Mutating a nanobody against a zinc-finger-containing protein

The target is a zinc-finger-containing protein from Fimbriiglobus ruber: MSLFCPYCGSGAKLVLGRAIYADRWPNLSDKAFWACERYPTCDAYVGCHPGTETPLGRLANKELRGWKLKAHNSFDPLWKAKLAKRQREQGPDPKIRARGTGYQWLAGQLGIPVEQCHIGLFDADTCRRVVTLCEPYARRLHSRRAA

The starting nanobody, numbered sequentially rather than by an antibody scheme: QVQLVESGGGSVQAGGSLRLSCAASGNTSSLSSFGWFRQAPGKEREGVAALISLIGLIYYADSVKGRFTVSLDNAKNTVYLQMNSLKPEDTALYYCAAGSKLNYDKQLKAEAYDYWGQGTQVTVSA

The predicted pose of the binder on its target:
């Protein structure tokens, strides 16, 4: 299994979290990450699925990591707002169903297959489209909570 | 609807090299992954190499690691398999496969793929 850096075309290498964060995040120090071979000159990295060397997505530089956070902050509240309804319906796995419905809607808005529609997989342009699409609704939810 | 057409097969002596090509056409924007498979006479079809093009992740079977290299030309929608240091055991019908699903743990498994080519023959003589 090998992974390529989309920014510089170099390979990627497995490192421990301490190589990225030093002592800043002790709970990440022993977790596996894929980092660009040119790290830190090329600052791209991505975490792994727990207990595996499988990357969570493409290598992400600081810009993309920031856009993924913004995309999550704009999108996740929308499907979480539906979670209470799913719990009252008493069907199976209400969080999974609410999140799944949210991503089905998002995939339709973005014009991509639902199976490729996960923020962890997106590039910066796609994350920017998510923010533009979702932010007005997330802002309305925030105003309701403050009221 | 996706069509896959393999090319570049042929006969070489052991130690030689071949480059297989797989041209994808149709609704290729929906594709997230590609795979190379092979089937020798009397054997089960096996995964050789895979590329999750969406994230840049590449897998190789242990039997070809270090000898085979997969790559993608996005502009041409063409996946390549560079085969170096070929052995008689590499003799098989080689298939290109493509899919729109992400099956990280099954990328060398046929079930990960929705579309298949017709195959191209590779023969490696001693």
């Amino acid at each position: 299994m090998s992974l390529f850096c989309p920014y510089c075309g170099s390979g990627a290498k497995l490192v421990l979290g301490r190589a990225i964060y030093a002592d800043r995040w002790p709970n990440l120090s022993d977790k596996a990450f894929w980092a660009c071979e040119r790290y830190p000159t090329c600052d791209a990295y991505v975490g792994c699925h727990p207990g595996t060397e499988t990357p969570l997505g493409r290598l992400a530089n600081k810009e993309l990591r920031g856009w993924k956070l913004k995309a999550h902050n704009s999108f996740d509240p929308l499907w979480k707002a539906k979670l209470a309804k799913r719990q009252r319906e008493q069907g199976p796995d209400p969080k999974i169903r609410a999140r799944g419905t949210g991503y089905q809607w998002l995939a339709g808005q973005l014009g991509i297959p639902v199976e490729q529609c996960h923020i962890g997989l997106f590039d910066a342009d796609t994350c920017r489209r998510v923010v533009t699409l979702c932010e007005p609704y997330a802002r309305r939810l925030h105003s309701r909570r403050a009221a | 609807q996706v069509q896959l057409v393999e090319s570049g097969g042929g006969s070489v002596q052991a130690g030689g090299s071949l480059r297989l090509s797989c041209a994808a056409s149709g609704n290729t924007s929906s594709l997230s992954s590609f795979g190379w498979f092979r089937q020798a006479p009397g054997k089960e079809r096996e995964g050789v190499a895979a590329l999750i093009s969406l994230i840049g992740l590449i897998y190789y079977a242990d039997s070809v690691k270090g000898r085979f290299t997969v790559s993608l030309d996005n502009a041409k929608n063409t996946v390549y398999l560079q085969m170096n240091s070929l052995k008689p055991e590499d003799t098989a019908l080689y298939y290109c496969a493509a899919g729109s699903k992400l099956n990280y743990d099954k990328q060398l498994k046929a079930e990960a793929y929705d579309y298949w080519g017709q195959g191209t023959q590779v023969t490696v003589s001693a």

All structures and effects described here come from computation, and none was measured in an experiment.

Problem: In the nanobody's CDR2 loop, Ile55 rests against target Gly57 and Arg58, and the backbone of Ile58 hydrogen-bonds to that of target Ser2. What does p.Ile55Arg/p.Ile58Thr do?

Solution: The variant is less likely to bind, by the model, so the starting design remains the running best. It has no reliable placement on the target. Charge repulsion between the new arginine and target Arg58 may contribute.

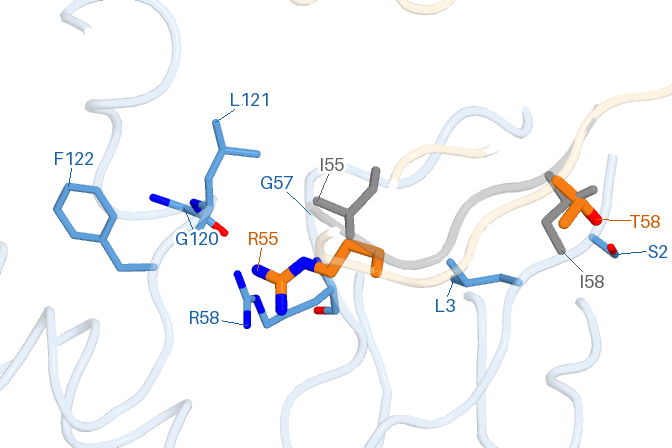
Mutations p.Ile55Arg/p.Ile58Thr overlaid on the earlier pose near target Ser2, Gly57 and Arg58, with old side chains gray, new ones orange and target residues blue. Here and below, any dashes link polar atoms that lie close in one sampled model; only those that persist from model to model count as bonds in the text.

Problem: Binder Leu54 touches target Gln116 and Leu121 and makes a backbone hydrogen bond to target Arg58. Binder Gly56 pairs backbones with target Phe4. How does p.Leu54Thr/p.Gly56Asp fare?

Solution: It is a poorer predicted binder and is dropped. Its position is uncertain, but shortening the leucine could cost nonpolar contact, and aspartate may be costly to bury.

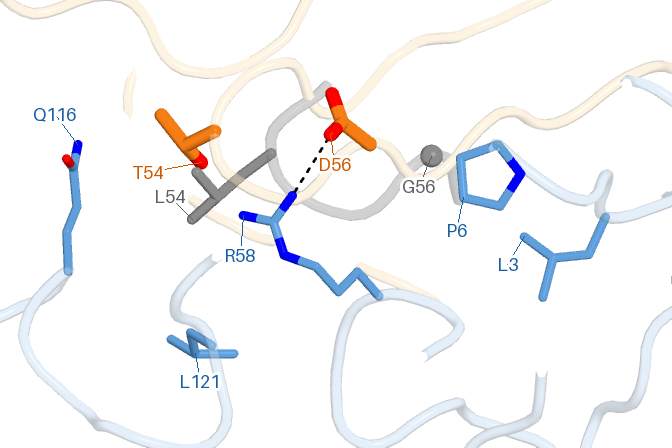
Mutations p.Leu54Thr/p.Gly56Asp near target Pro6, Arg58, Gln116 and Leu121.

Problem: Binder Leu57 lies against target Met1, Leu3 and Pro55, and binder Ile55 against target Gly57 and Arg58. What follows from p.Ile55Val/p.Leu57Thr?

Solution: The pair is predicted to be harmful and is not kept. No dependable pose emerges. Both side chains shrink, but neither can be singled out.

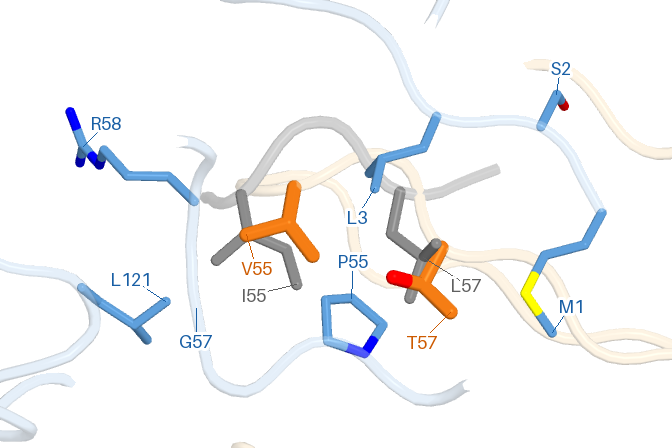
Mutations p.Ile55Val/p.Leu57Thr near target Met1, Leu3, Pro55 and Gly57.

Problem: What happens with p.Leu54Met/p.Ile58His, which replaces the binder residues beside target Leu121 and Ser2, respectively?

Solution: These mutations are predicted to destabilize the complex and are set aside. Methionine keeps the nonpolar character of leucine, and without a trustworthy pose the cause stays unclear.

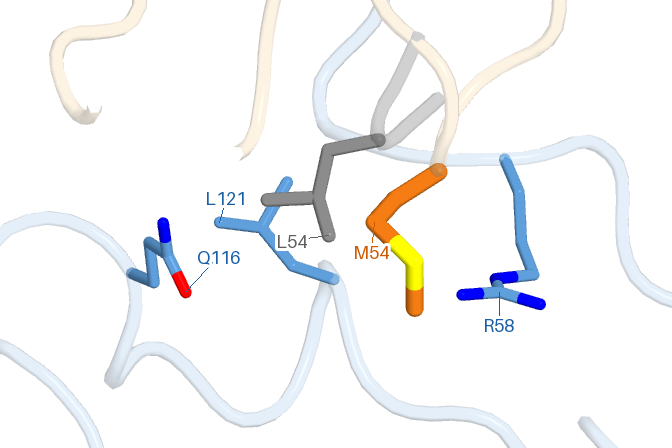
Mutation p.Leu54Met near target Arg58, Gln116 and Leu121.

Problem: Binder Leu54 and Ile55 both meet target Arg58. What is the effect of p.Leu54Tyr/p.Ile55Met?

Solution: By the model, this variant is less likely to bind, and it is discarded. It cannot be placed with confidence. A ring and an unbranched chain may fit this surface less well than the branched originals.

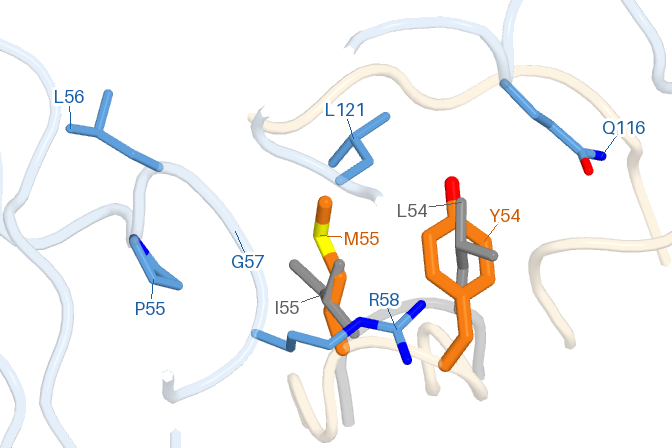
Mutations p.Leu54Tyr/p.Ile55Met overlaid on the earlier pose near target Gly57, Arg58, Gln116 and Leu121.

Problem: Binder Leu57 touches target Met1, Leu3 and Pro55, while Leu102 in CDR3 touches target Leu121. How does p.Leu57Tyr/p.Leu102Met compare?

Solution: A poorer predicted binder results, leaving the running best unchanged. Tyrosine may be too bulky at 57, though the pose is too uncertain to confirm this.

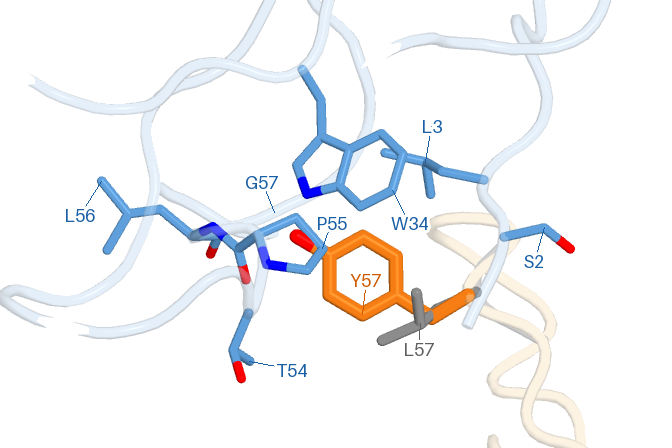
Mutation p.Leu57Tyr overlaid on the earlier pose near target Leu3, Trp34 and Pro55.

Problem: What does p.Ile55Met/p.Ile58Ser do to the binder, whose isoleucines sit by target Gly57 and Ser2, respectively?

Solution: The change is predicted to be harmful and is dropped. Again there is no settled pose. Every variant so far that replaces Ile55 has lost ground, always with a second mutation present.

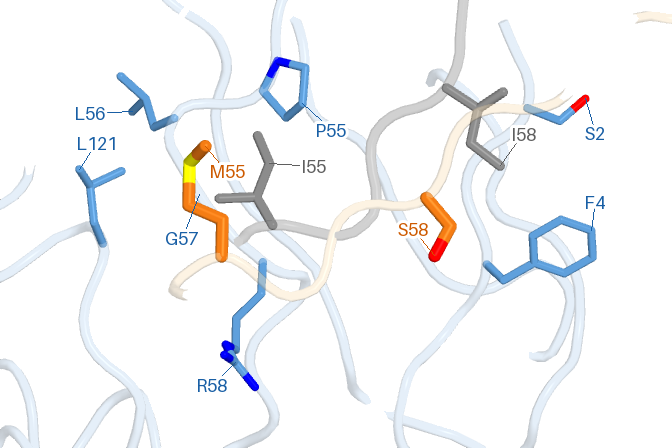
Mutations p.Ile55Met/p.Ile58Ser near target Ser2, Phe4, Gly57 and Arg58.

Problem: Leu31 in the binder's CDR1 only grazes target Gln116, and binder Gly56 meets target Phe4 through its backbone. What comes of p.Leu31His/p.Gly56Tyr?

Solution: This is a far better predicted binder and becomes the running best. Tyr56 keeps the backbone bond and lays its ring against target Phe4 and Pro6. His31 remains marginal, and binder Ser30 loses its backbone bond to target Gln116. The mutations are not tested separately, but a ring covering nonpolar surface that glycine cannot reach is the likelier explanation.

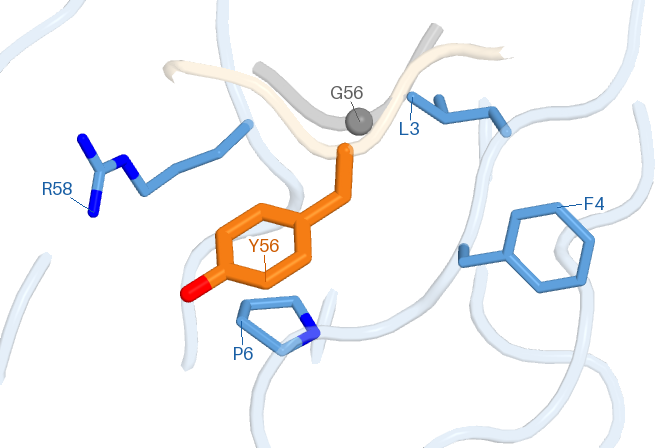
Mutation p.Gly56Tyr near target Leu3, Phe4, Pro6 and Arg58.

Problem: Binder Tyr56 now covers target Phe4 and Pro6, with Ile55 against target Gly57 and Arg58. What does p.Ile55Thr/p.Tyr56Arg do?

Solution: The model makes it much less likely to bind, and it is not kept. No convincing pose is found. Two largely nonpolar side chains become polar or charged, and the arginine may be repelled by target Arg58.

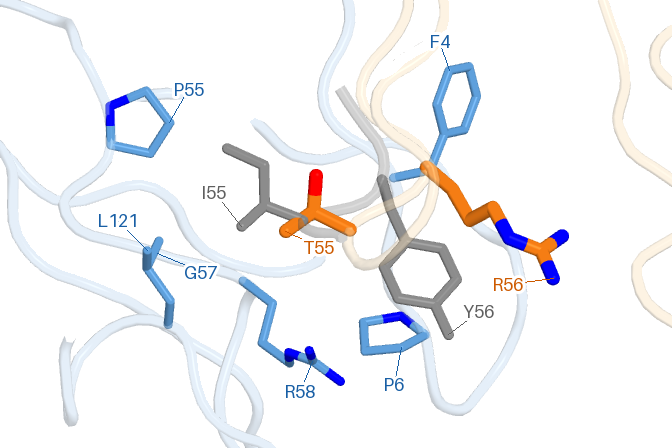
Mutations p.Ile55Thr/p.Tyr56Arg overlaid on the earlier pose near target Phe4, Pro6, Gly57 and Arg58.

Problem: Binder Leu57 touches target Met1, Leu3 and Pro55. Binder Ile58 pairs backbones with target Ser2 and also touches Phe4. How does p.Leu57Ala/p.Ile58Gln fare?

Solution: The pair is predicted to stabilize the complex and joins the running best. Ala57 retains only target Met1, while Gln58 preserves the contacts of isoleucine. Binder Ser30 and Ser100 gain backbone bonds to target Gln116, Ser30 reaches target Pro113, and Ile55 loses target Arg58. These distant changes suggest that the nanobody settles slightly differently, perhaps helped by less bulk at 57.

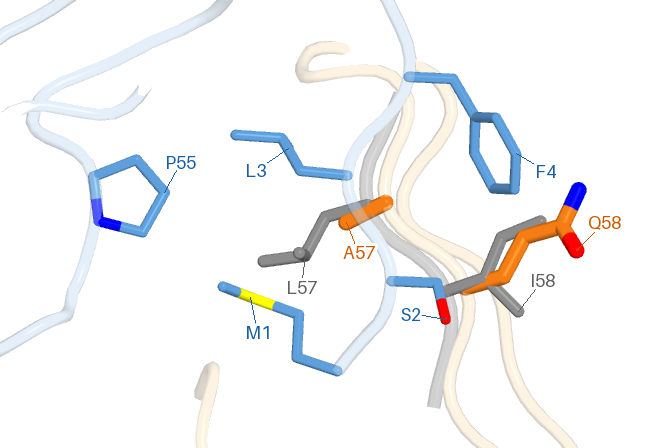
Mutations p.Leu57Ala/p.Ile58Gln near target Met1, Ser2, Leu3, Phe4 and Pro55.

Problem: Binder Ser32 hydrogen-bonds to target Gln116, and binder Leu54 touches target Gln116 and Leu121. What is the effect of p.Ser32His/p.Leu54Trp?

Solution: It gives a poorer predicted binder, which is set aside. His32 has no lasting contact. Trp54 keeps Gln116 and the backbone bond to target Arg58 but loses Leu121. Larger rings seem unable to reproduce the original fit.

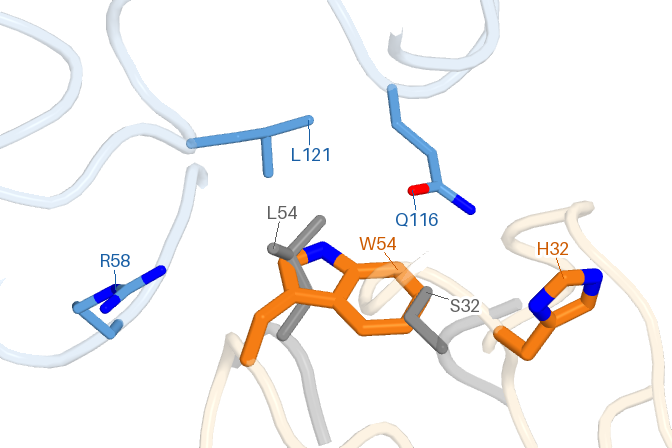
Mutations p.Ser32His/p.Leu54Trp near target Arg58, Gln116 and Leu121.

Problem: Binder Tyr56 lies against target Phe4, Pro6 and Arg58, and binder Gln58 meets target Ser2 and Phe4. What happens when p.Tyr56Gly/p.Gln58Ile restores the starting residues?

Solution: The reversal is predicted to be very harmful and is discarded. Both positions keep their backbone bonds, and Ile58 still touches Phe4, but the ring's contacts vanish. This points to the tyrosine, although position 58 may share the cost.

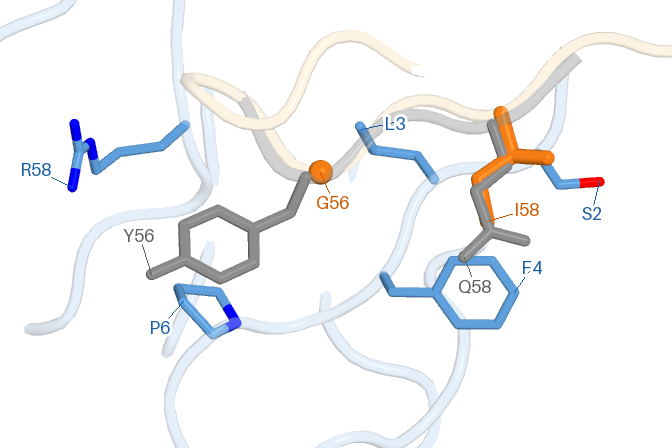
Mutations p.Tyr56Gly/p.Gln58Ile near target Ser2, Phe4, Pro6 and Arg58.

Problem: Binder Leu54 meets target Arg58, Gln116 and Leu121, and binder Ile55 touches target Gly57. What follows from p.Leu54Asp/p.Ile55Glu?

Solution: This variant is far less likely to bind, by the model, and is dropped. It lacks a reliable pose. Acids might seem to suit target Arg58, but burying adjacent charges in place of nonpolar side chains probably costs more than any attraction repays.

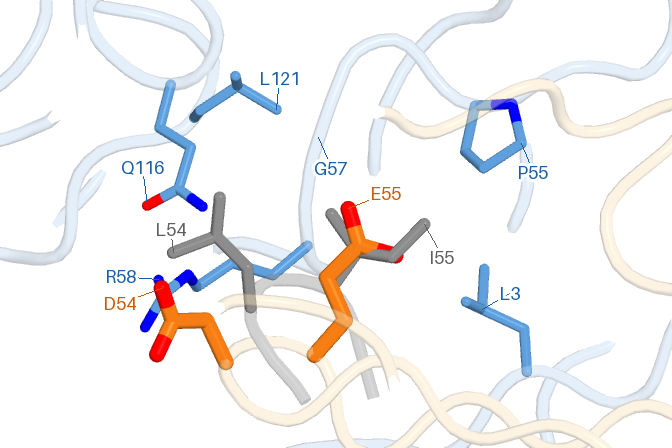
Mutations p.Leu54Asp/p.Ile55Glu overlaid on the earlier pose near target Gly57, Arg58, Gln116 and Leu121.

Problem: How does the binder respond to p.Leu54Gly/p.Gln58Ile, given that Leu54 touches target Gln116 and Leu121, and Gln58 meets target Ser2 and Phe4?

Solution: It becomes a much poorer predicted binder, so the running best stands. Gly54 merely brushes target Arg58 and Leu121, losing the backbone bond to Arg58 and the Gln116 contact. Ile58 keeps the contacts of glutamine, and binder Ile55 regains target Arg58. The gap and added flexibility at 54 are plausible causes.

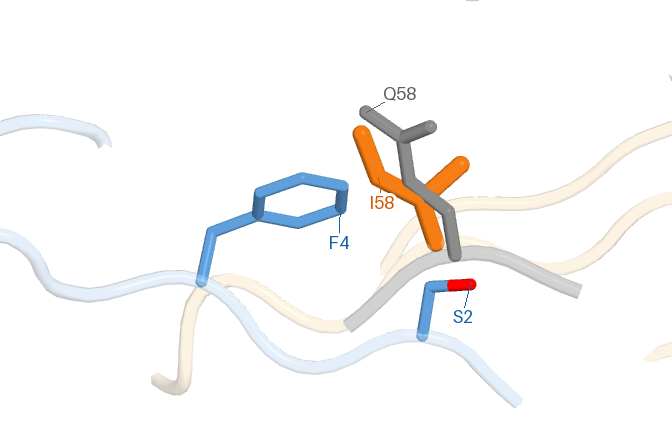
Mutation p.Gln58Ile near target Ser2 and Phe4.

Problem: In CDR3, Ser100 makes a backbone hydrogen bond to target Gln116, while Asn103 has no persistent target contact. What does p.Ser100Tyr/p.Asn103Ser do?

Solution: The model finds this variant more likely to bind, making it the running best. Tyr100 keeps the backbone bond and adds contact with target Pro113 and Glu115. Ser103 stays clear of the target, and binder Leu54 loses target Leu121. The ring's extra coverage probably explains the gain, though an indirect effect of Ser103 is possible.

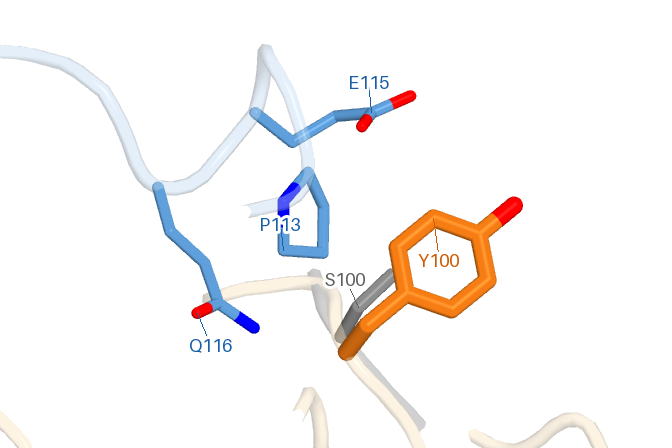
Mutation p.Ser100Tyr near target Pro113, Glu115 and Gln116.

Problem: Binder Leu54 now meets target Arg58 and Gln116, and binder Leu102 touches target Leu121. How does p.Leu54Tyr/p.Leu102Ser compare?

Solution: The pair is predicted to destabilize the complex and is not kept. Tyr54 holds the backbone bond to Arg58 but trades Gln116 for Leu121. Ser102 makes no stable contact, and binder Tyr100 loses target Glu115. The tyrosine apparently cannot make up for the two leucines.

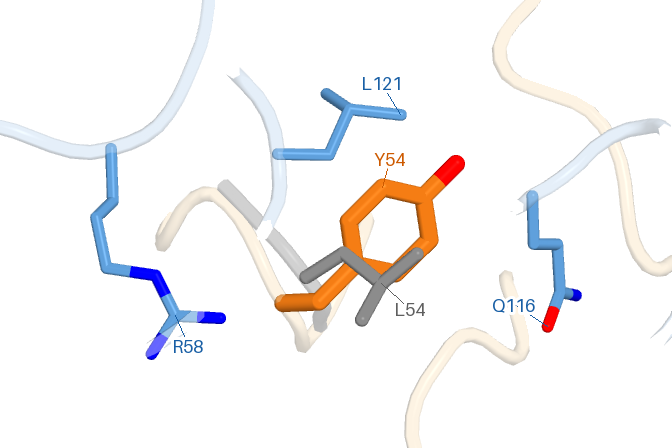
Mutation p.Leu54Tyr near target Arg58, Gln116 and Leu121.

Problem: Binder Ser32 hydrogen-bonds to target Gln116, and binder Gln58 meets target Ser2 and Phe4. What comes of p.Ser32Glu/p.Gln58Leu?

Solution: Predicted to be harmful, these mutations are set aside. Leu58 preserves the contacts of glutamine, but Glu32 loses the hydrogen bond. As with histidine, a longer side chain at 32 seems to miss the partner that serine reaches.

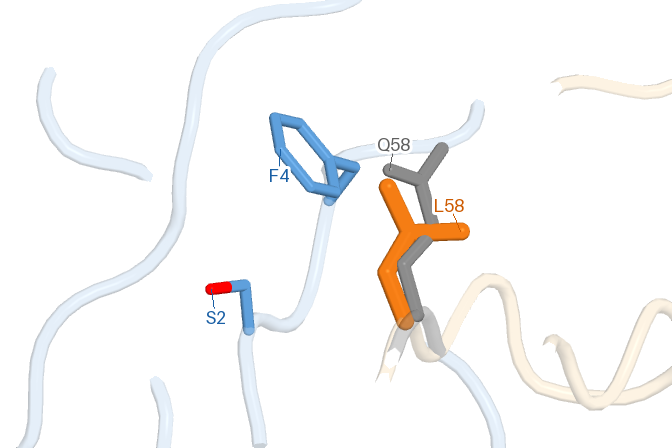
Mutation p.Gln58Leu near target Ser2 and Phe4.

Problem: Binder Tyr56 still covers target Phe4, Pro6 and Arg58, with Gln58 beside target Ser2 and Phe4. What does p.Tyr56Gly/p.Gln58Ile do now that Tyr100 is present?

Solution: The result is a far poorer predicted binder, and it is dropped. The backbone bonds survive, but the Tyr56 ring's contacts go, and binder Tyr100 loses target Glu115. The added CDR3 contact evidently cannot stand in for this part of CDR2.

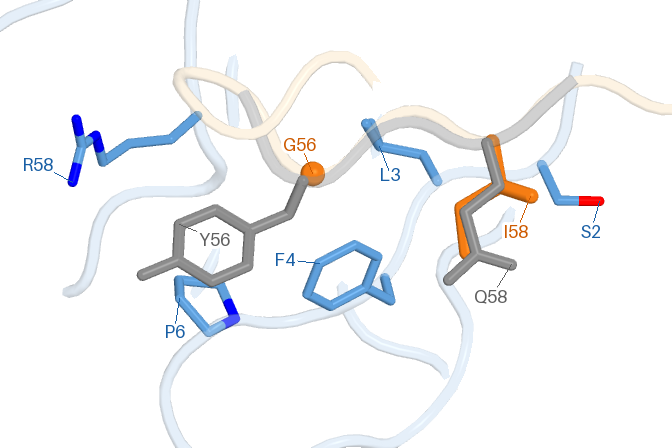
Mutations p.Tyr56Gly/p.Gln58Ile near target Ser2, Leu3, Phe4, Pro6 and Arg58.

The best design overall carries p.Leu31His/p.Gly56Tyr/p.Leu57Ala/p.Ile58Gln/p.Ser100Tyr/p.Asn103Ser. It is a far better predicted binder than the start, with a confidently modelled interface.

Its sequence is: QVQLVESGGGSVQAGGSLRLSCAASGNTSSHSSFGWFRQAPGKEREGVAALISLIYAQYYADSVKGRFTVSLDNAKNTVYLQMNSLKPEDTALYYCAAGYKLSYDKQLKAEAYDYWGQGTQVTVSA

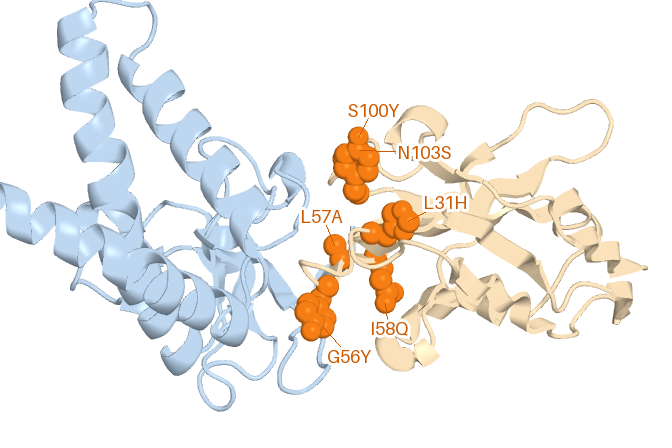
The whole final complex, with the target pale blue, the binder pale orange and side chains that differ from the start as orange spheres.

For this target, the predictions favor a CDR2 that pairs its backbone with the strand at target Ser2 and Phe4, with a tyrosine at binder position 56 covering target Phe4, Pro6 and Arg58. Next to it, they favor small Ala57 by target Met1 together with Gln58, and branched, nonpolar Leu54 and Ile55 by target Arg58, Gln116 and Gly57. Around target Pro113, Glu115 and Gln116, they favor tyrosine at binder position 100 and hydrogen-bonding serines at 30 and 32, with Leu102 against target Leu121. Binder Tyr59 and Tyr104, which touch target Met1 and Thr54, are untested.

The predictions disfavor charges at binder positions 54 to 56, glycine at 54 or 56, large rings at 54 and longer side chains at 32. Because every round changes two residues, each preference for a single position remains an inference.